# Shaping a nanobody against the toxin HicA

A lone tryptophan, the only one in the target sequence, lies on a strand of the bacterial toxin HicA, at a site bordered by two helices and several acidic loop residues. This section follows a nanobody directed at that site through successive variants, each built on the best design so far and compared with it. Every structure and effect described comes from computational prediction and evaluation of the interface, and none has been measured.

The target sequence is: MDYSPKRLMKVLEENGWELDRIKSSHHIFKHSETGRTVPIPVHGNRDLGKGLFYKILKQTGINREDL

The starting nanobody is: QVQLVESGGGLVQAGGSLRLSCAASGRTSSIKLIGWFRQAQGKEREFVATIFWVLEAIYYTNSVKGRFTISRDDATNTVYLQMNSLKPEDTAIYYCAARARYGTIPSSDADAYDYWGQGTQVTVSS

Structure prediction before any mutation:
Amino acid sequence: MDYSPKRLMKVLEENGWELDRIKSSHHIFKHSETGRTVPIPVHGNRDLGKGLFYKILKQTGINREDL
Amino acid sequence: QVQLVESGGGLVQAGGSLRLSCAASGRTSSIKLIGWFRQAQGKEREFVATIFWVLEAIYYTNSVKGRFTISRDDATNTVYLQMNSLKPEDTAIYYCAARARYGTIPSSDADAYDYWGQGTQVTVSS
Repeated sequence: MDYSPKRLMKVLEENGWELDRIKSSHHIFKHSETGRTVPIPVHGNRDLGKGLFYKILKQTGINREDL
Repeated sequence: QVQLVESGGGLVQAGGSLRLSCAASGRTSSIKLIGWFRQAQGKEREFVATIFWVLEAIYYTNSVKGRFTISRDDATNTVYLQMNSLKPEDTAIYYCAARARYGTIPSSDADAYDYWGQGTQVTVSS
């Protein structure tokens, strides 16, 4: 199962989120219409893991059943 | 699929109030946002208000700010539009609409919405 930051960031972009800035190890995405932000930790090639990946989906209003 | 049923329309004197309801049924867990649009006789349909379900953002068109309030009841999958201080120019058919898919089209654009109710008439007399 692919729980990488790359996949998550692509899912976010498909759902109205865009990269706003990079702060330290975090890519900060912003929902363009609402202005909500969500940080994505990026540590080289390391996967986020299932738990964090799904937590971010929940925070951003993306149902994991729709992936 | 999602079904939407509006209710609460009617005839009211200027300065009065009405509360519209939009009851959603079907695959309601897929709903991302619900909005209200209106269409006056001889005019294009226009955006009134919208509420994002999970993101909890609310937007109003300028002419209704301070007079209309959109709210939701998660237990009943119902969205309300409380309309206070009604004016004759608020006369229109009011439509409830839902987006049940992900997308980037702005919530004020009718094309952002996949499902539409049949509409409820609101008539404000002077």

Residues are numbered sequentially along each chain, without an antibody numbering scheme, and all replacements are in the binder. In the starting model, the binder's CDR2 loop lies against target Trp17, His31 and their neighbours. CDR1 approaches target Asn63 and Asp66, while CDR3 spans target Asn15, Glu33 and the stretch from Ile62 to Asp66.

## 1. Positions 52, 59 and 107

The variant combining p.Phe52Thr and p.Tyr59His in CDR2 with p.Ser107Asn in CDR3 is expected to be a weaker binder, and is set aside. All three original residues meet target Glu33: Phe52 rests against it and against His31 and Thr34, Tyr59 hydrogen-bonds to its backbone, and Ser107 bonds to it through both backbone and side chain. The variant cannot be placed reliably on the target. Disturbing this shared patch is a plausible cause, but no single replacement can be blamed.

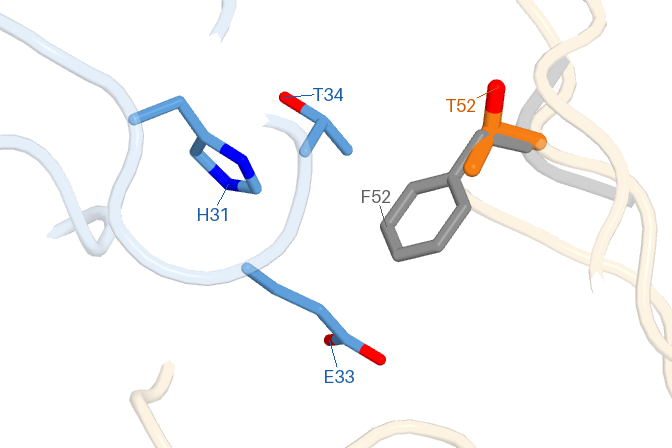
Close-up of p.Phe52Thr, laid onto the earlier design's pose near target His31, Glu33 and Thr34, with the old side chain gray, the new one orange and target residues blue, as in all close-ups. Here and below, any dashes link polar atoms that lie close in one sampled model; a bond that most other predictions lack is treated as absent in the text.

## 2. Position 102

With p.Tyr102Asn in CDR3, the modelled interface improves, and the replacement is kept. Asparagine preserves the tyrosine's contacts with target Asn15 and Ile62 and its hydrogen bond to the Asn63 backbone, but no longer reaches Asp66.

The neighbours adjust as well. Binder Lys32 exchanges its salt bridge with target Asp66 for a hydrogen bond to the Gly61 backbone, and binder Ser29 loses its bond to target Asn63. Binder Gly103 gains a backbone hydrogen bond to target Asn15, which binder Thr104 now also contacts. The shorter side chain probably lets CDR3 settle closer to the target.

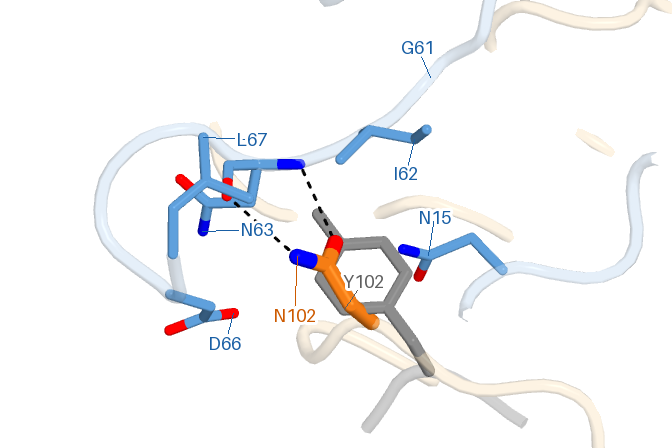
Close-up of p.Tyr102Asn with target Asn15, Gly61, Ile62, Asn63, Asp66 and Leu67.

## 3. Position 100

The CDR3 replacement p.Ala100Arg is computed to be favorable and is carried forward. Alanine only grazes target Asn63 and Asp66, whereas arginine forms a salt bridge with Glu65, and the position gains a backbone hydrogen bond with Asn63. A long, positively charged side chain appears well suited to this acidic end of the target.

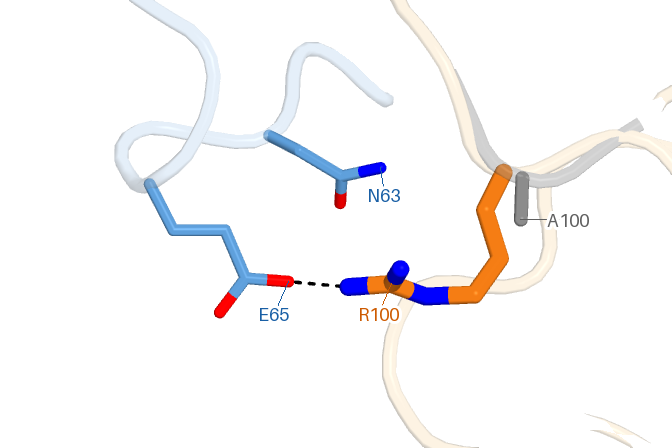
Close-up of p.Ala100Arg with target Asn63 and Glu65.

## 4. Position 107

On its own, p.Ser107Ala is expected to hurt, so serine stays. The backbone hydrogen bond with target Glu33 survives, but the side-chain bond disappears. Because alanine is serine without its hydroxyl, this comparison is a fairly direct sign that the hydroxyl contributes.

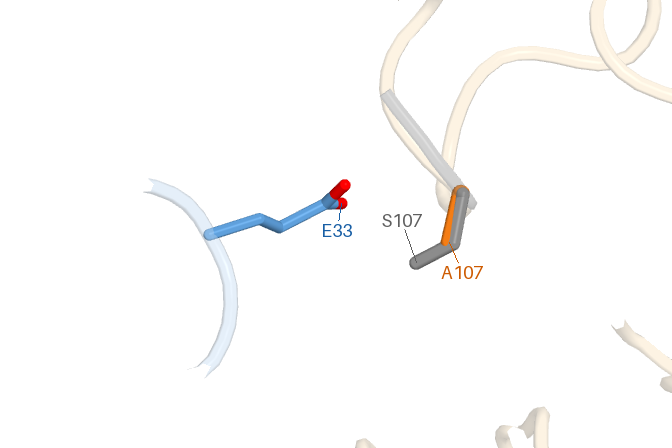
Close-up of p.Ser107Ala with target Glu33.

## 5. Position 102

Introducing p.Asn102Arg is computed to be unfavorable, and asparagine is retained. Arginine gives up the contact with target Asn15 and the bond to the Asn63 backbone, instead forming a salt bridge with Glu14 and a hydrogen bond to the Asp66 backbone. Binder Lys32 returns from target Gly61 to Asp66, and binder Gly103 and Thr104 both lose target Asn15.

The arrangement recalls the one with tyrosine. Both long side chains seem to keep the neighbouring residues away from target Asn15, a cost that new salt bridges evidently do not repay.

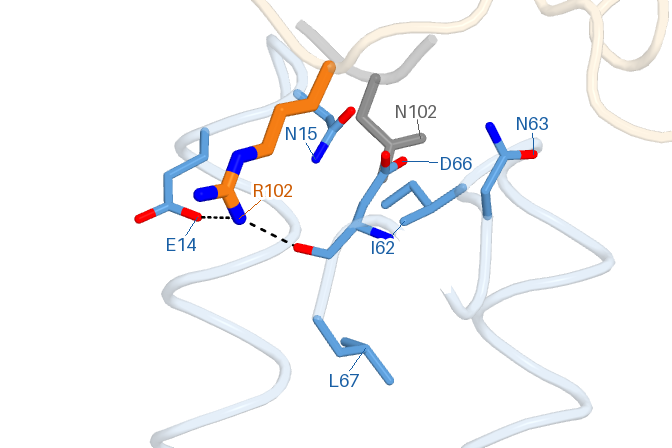
Close-up of p.Asn102Arg with target Glu14, Asn15, Ile62, Asn63, Asp66 and Leu67.

## 6. Positions 56 and 104

Together, p.Glu56Asp in CDR2 and p.Thr104Lys in CDR3 are expected to help, and both enter the best design so far. Aspartate loses the glutamate's salt bridge with target Arg36 and remains only marginally in contact. Lysine extends the threonine's contact with target Asn15 to Glu14 and Gly16, while binder Asn102 shifts from target Asn15 toward Asn63. A positive side chain may suit this acidic helix end, although the two replacements cannot be credited separately.

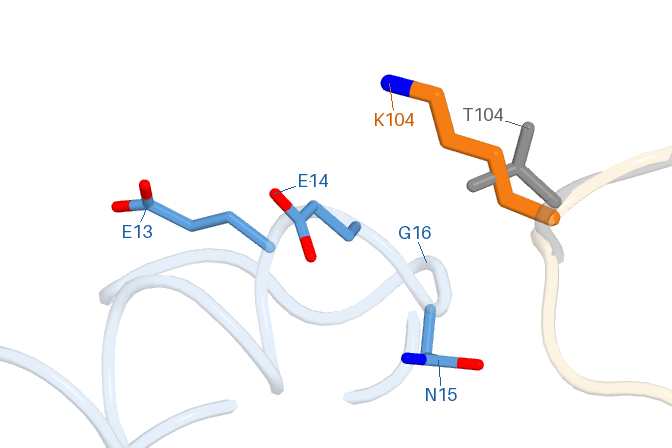
Close-up of p.Thr104Lys with target Glu13, Glu14, Asn15 and Gly16.

## 7. Position 32

The CDR1 replacement p.Lys32Asn is computed to be roughly neutral, and lysine remains. Asparagine makes the same hydrogen bond to the backbone of target Gly61, and binder Leu55 loses a contact with target Thr34. In this setting, the position appears to need a hydrogen-bond donor more than a charge.

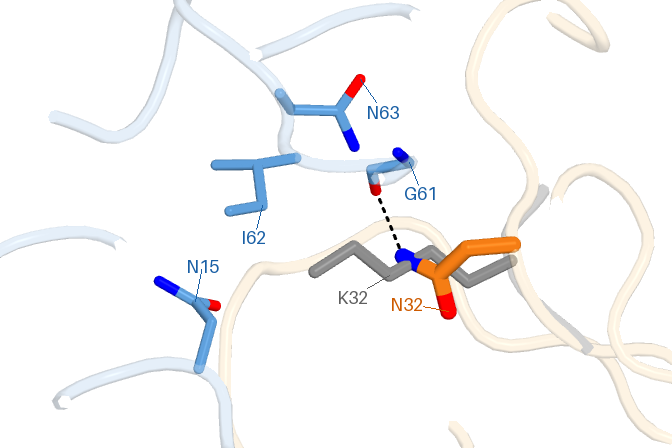
Close-up of p.Lys32Asn with target Asn15, Gly61, Ile62 and Asn63.

## 8. Positions 30, 55 and 107

When p.Ser30Leu in CDR1 joins p.Leu55Ile and p.Ser107Ile, the modelled interface deteriorates sharply, and none is kept. Binder Ser30 is peripheral, but Leu55 nestles among target Trp17, His31, Thr34, Arg36 and Thr60, and Ser107 bonds to target Glu33. No dependable binding mode emerges for the variant. Isoleucine branches nearer the backbone than leucine and cannot supply serine's hydroxyl, so poor fit and lost bonding are both possible causes.

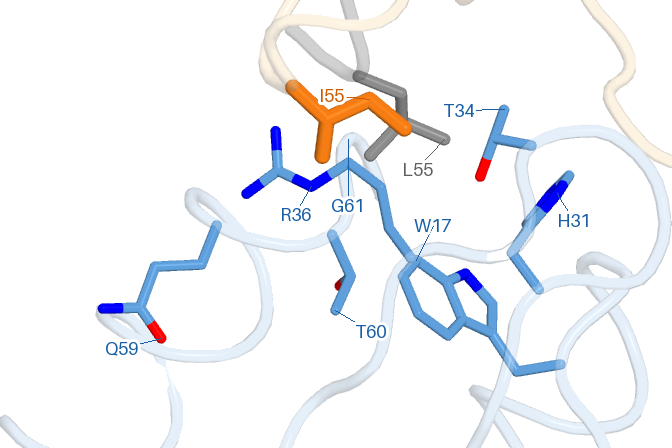
Close-up of p.Leu55Ile with target Trp17, His31, Thr34, Arg36, Gln59, Thr60 and Gly61.

## 9. Position 55

The variant carrying only p.Leu55His is expected to be a much weaker binder and is discarded. Histidine keeps the backbone hydrogen bond and contact with target Arg36, and adds a bond to the backbone of target Gln59. However, it loses Trp17, His31, Thr34 and Thr60. The hollow lined by these target residues seems to favor a compact aliphatic group over a flat, polar ring.

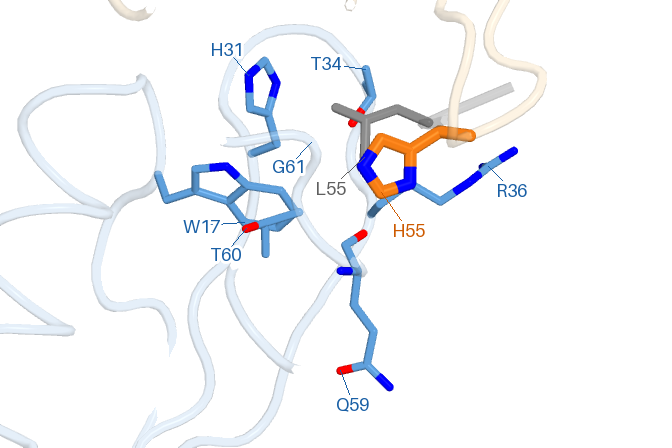
Close-up of p.Leu55His with target Trp17, His31, Thr34, Arg36, Gln59, Thr60 and Gly61.

## 10. Positions 55, 103 and 106

Combining p.Leu55Tyr with the CDR3 replacements p.Gly103Asn and p.Pro106Tyr is computed to be strongly unfavorable, so the design is unchanged. Tyr55 contacts target Thr34 and Arg36, but loses Trp17, His31, Thr60 and the backbone bond with Arg36. Binder Asn103 preserves the glycine's backbone bond with target Asn15. Binder Tyr106, unlike the barely engaged proline, lies against target Glu33 and bonds to the backbone of target Ser32. The vacated hollow is the likeliest cause, given the histidine result, though it is not isolated here.

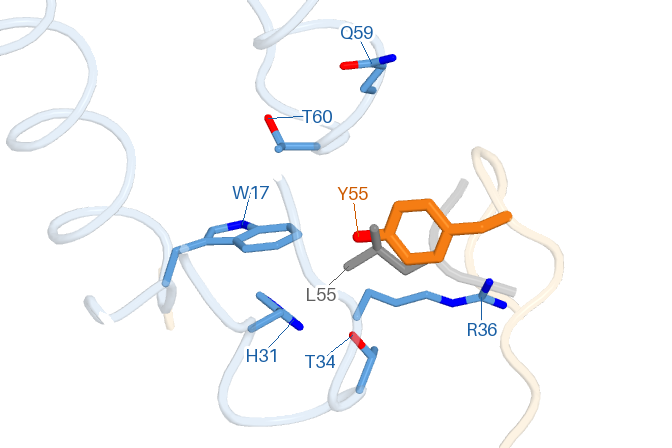
Close-up of p.Leu55Tyr with target Trp17, His31, Thr34, Arg36, Gln59 and Thr60.

## 11. Positions 54, 57 and 59

Three CDR2 replacements, p.Val54Leu, p.Ala57Leu and p.Tyr59Phe, are together expected to hurt considerably and are not adopted. Leu54 loses the valine's close fit against target Gly61. Leu57 still meets target Thr34, and Phe59 stays against target Glu33 without the tyrosine's hydrogen bond. Notably, the unchanged binder Leu55 loses target Trp17, His31 and its backbone bond with Arg36. Bulkier neighbours may lever it out of place.

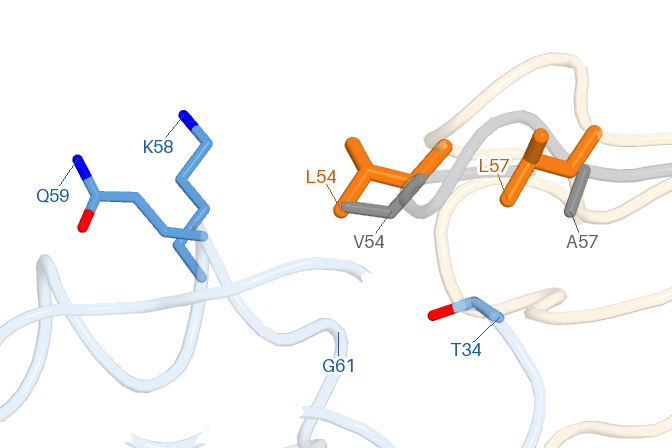
Close-up of p.Val54Leu and p.Ala57Leu with target Thr34, Lys58, Gln59 and Gly61.

## 12. Positions 52, 54 and 104

With p.Phe52Trp, p.Val54Gly and the reversion p.Lys104Thr, the modelled interface deteriorates markedly, and the variant is dropped. Tryptophan keeps the phenylalanine's partners and adds a hydrogen bond to target Glu33, while threonine reaches the same target residues as lysine. Glycine loses target Gly61, and binder Leu55 loses its side-chain contact with target Arg36. Removing valine may loosen CDR2, but the contacts do not fully explain so large a decline.

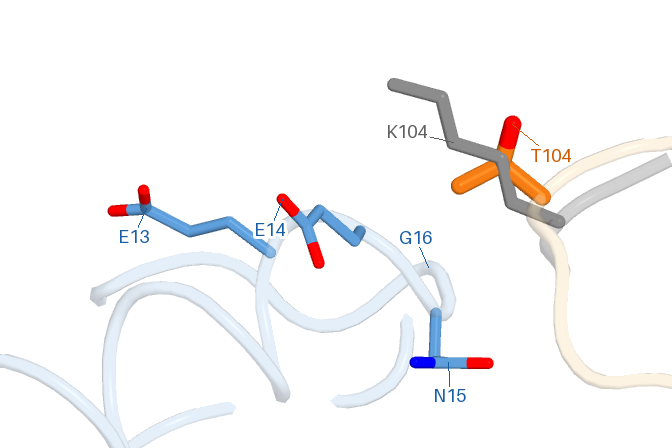
Close-up of p.Lys104Thr with target Glu13, Glu14, Asn15 and Gly16.

## 13. Position 107

The single replacement p.Ser107Tyr is expected to hurt severely, and serine again stays. Where serine bonds to target Glu33 through backbone and side chain, the tyrosine variant yields no trustworthy model of the complex. Tyrosine also has a hydroxyl, but holds it far from the backbone on a bulky ring. Alongside the alanine result, this suggests that the position needs both small size and a nearby donor.

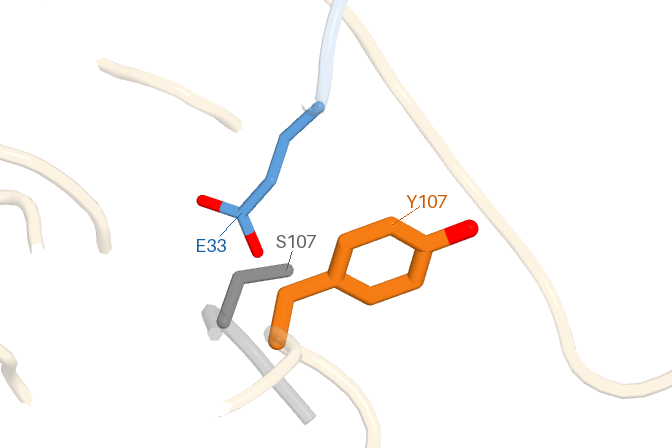
Close-up of p.Ser107Tyr with target Glu33.

## 14. Position 56

In CDR2, p.Asp56Pro is computed to be highly unfavorable and is rejected. Aspartate scarcely meets target Arg36, whereas proline forms a backbone hydrogen bond with it. Binder Leu55, however, loses its own backbone bond to that residue. Binder Arg100 gains a salt bridge with target Asp66, evidently without compensating. Proline's restricted backbone probably distorts the loop beside Leu55.

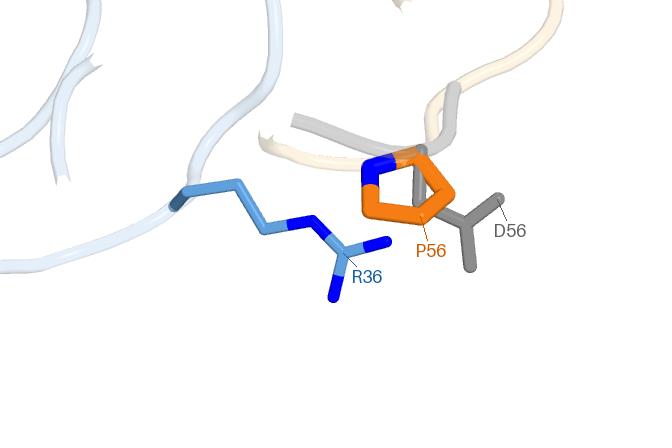
Close-up of p.Asp56Pro with target Arg36.

## 15. Positions 32, 55 and 59

A variant with p.Lys32Asn, p.Leu55Arg and p.Tyr59Phe is expected to be a far weaker binder and is not pursued. Its position on the target is too uncertain to assign contacts. Since the first replacement is neutral alone, suspicion falls on the other two, especially the arginine. It would bring a long, charged side chain to the leucine's hollow, next to the like charge of target Arg36.

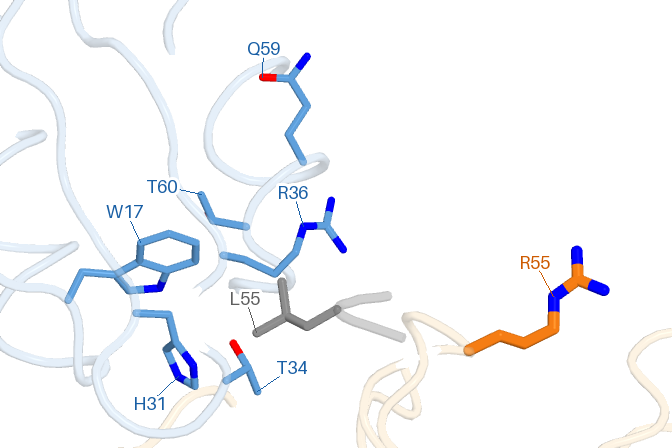
Close-up of p.Leu55Arg, laid onto the earlier design's pose, with target Trp17, His31, Thr34, Arg36, Gln59 and Thr60.

## 16. Positions 30, 53 and 59

The combination of p.Ser30Asn, p.Trp53Ile and p.Tyr59Phe is expected to give a stronger binder, and it becomes the best design so far. Serine only brushes target Asn63 and Glu65. Asparagine lies against Asn63, makes a backbone hydrogen bond with it and also bonds to Glu65.

Neither residue at binder position 53 has a consistent target contact. Phe59 forfeits the tyrosine's bond to the target Glu33 backbone but rests against both Glu33 and Thr34, and binder Lys104 loses target Gly16. The tyrosine hydroxyl thus appears dispensable in this combination.

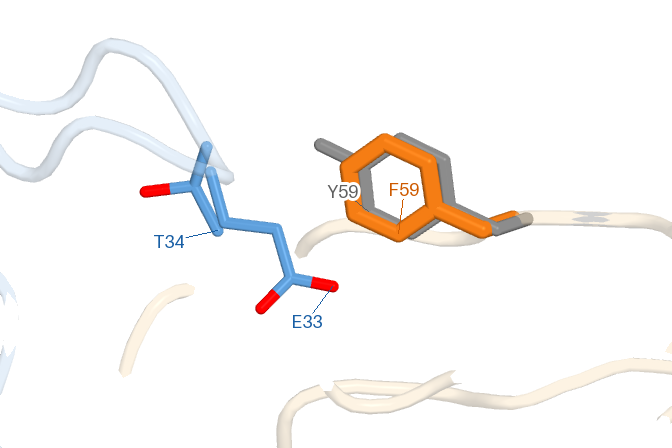
Close-up of p.Tyr59Phe with target Glu33 and Thr34.

## 17. Position 30

Applying the reversion p.Asn30Ser is computed to be very unfavorable, so asparagine is retained. Serine keeps the backbone bond with target Asn63 but loses the close contact with it and the bond to Glu65. Binder Arg27 also loses its salt bridge with target Glu65, and binder Lys32 and Asn102 lose their bonds to the target backbone. New bonds from binder Lys32 to target Asn63 and from binder Arg100 to target Asp66 do not make up for this. In this background, Asn30 appears to organize the surrounding polar network.

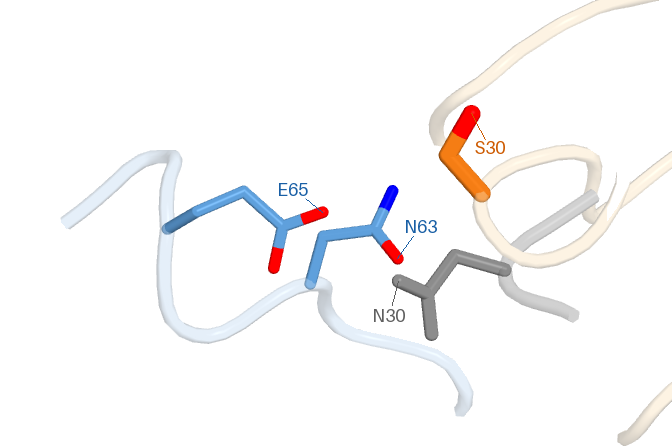
Close-up of p.Asn30Ser with target Asn63 and Glu65.

## 18. Positions 57 and 107

Pairing p.Ala57Phe with p.Ser107Val is expected to hurt greatly, and neither is kept. Alanine sits against target Thr34 and serine bonds to target Glu33, but with the replacements the prediction finds no convincing placement. Phenylalanine may crowd the target and valine lacks a hydroxyl; their effects cannot be separated.

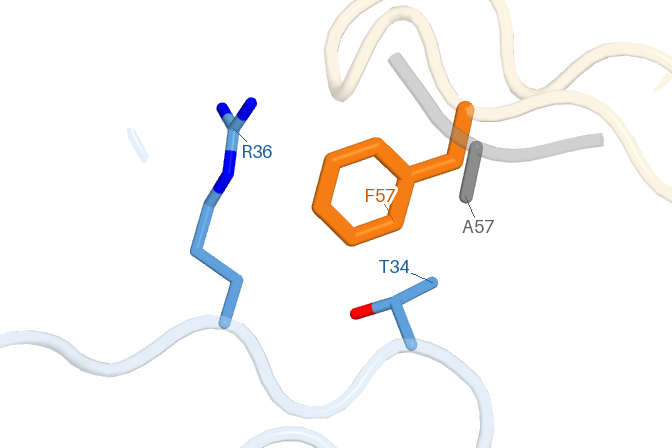
Close-up of p.Ala57Phe with target Thr34 and Arg36.

## The resulting design

The overall best design is variant 16, which carries p.Ser30Asn, p.Trp53Ile, p.Glu56Asp, p.Tyr59Phe, p.Ala100Arg, p.Tyr102Asn and p.Thr104Lys. Its interface is predicted with confidence, and it is expected to be a much stronger binder than the starting nanobody.

Its sequence is: QVQLVESGGGLVQAGGSLRLSCAASGRTSNIKLIGWFRQAQGKEREFVATIFIVLDAIFYTNSVKGRFTISRDDATNTVYLQMNSLKPEDTAIYYCAARRRNGKIPSSDADAYDYWGQGTQVTVSS

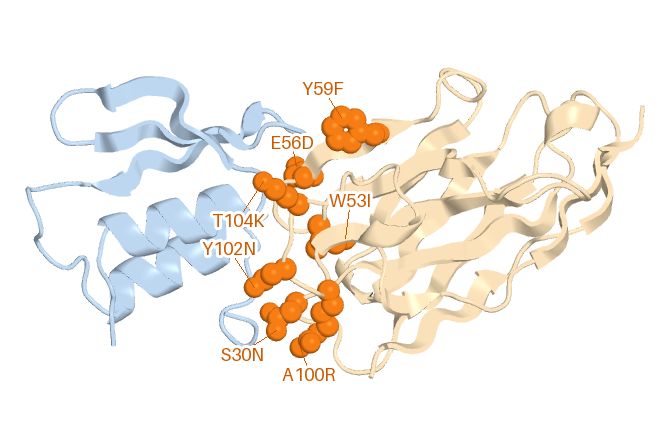
The whole final complex, with the target pale blue, the binder pale orange and the side chains that differ from the start as orange spheres.

## What HicA asks of a binder

The predictions favor leucine at binder position 55, in the hollow formed by target Trp17, His31, Thr34, Arg36 and Thr60. Small side chains flank it at binder positions 54 and 57. Beside target Glu33, they favor serine at binder position 107, with aromatic rings at 52 and 59.

Around target Asn63 and Glu65, the favored chemistry is polar and positive: asparagine at binder positions 30 and 102, and arginine at 100, supported by binder Arg27. Binder position 32 can bond to target Gly61 with either lysine or asparagine, while binder Gly103 and Lys104 cover target Asn15.

The predictions disfavor rings or charge at binder position 55, proline at 56, long side chains at 102 and any tested departure from serine at 107. Added bulk at 54 and 57 also looks risky, though it is only tested in combinations. Across these models, an extra hydrogen bond or salt bridge is a poor trade when it displaces Leu55 or pulls CDR3 away from the target.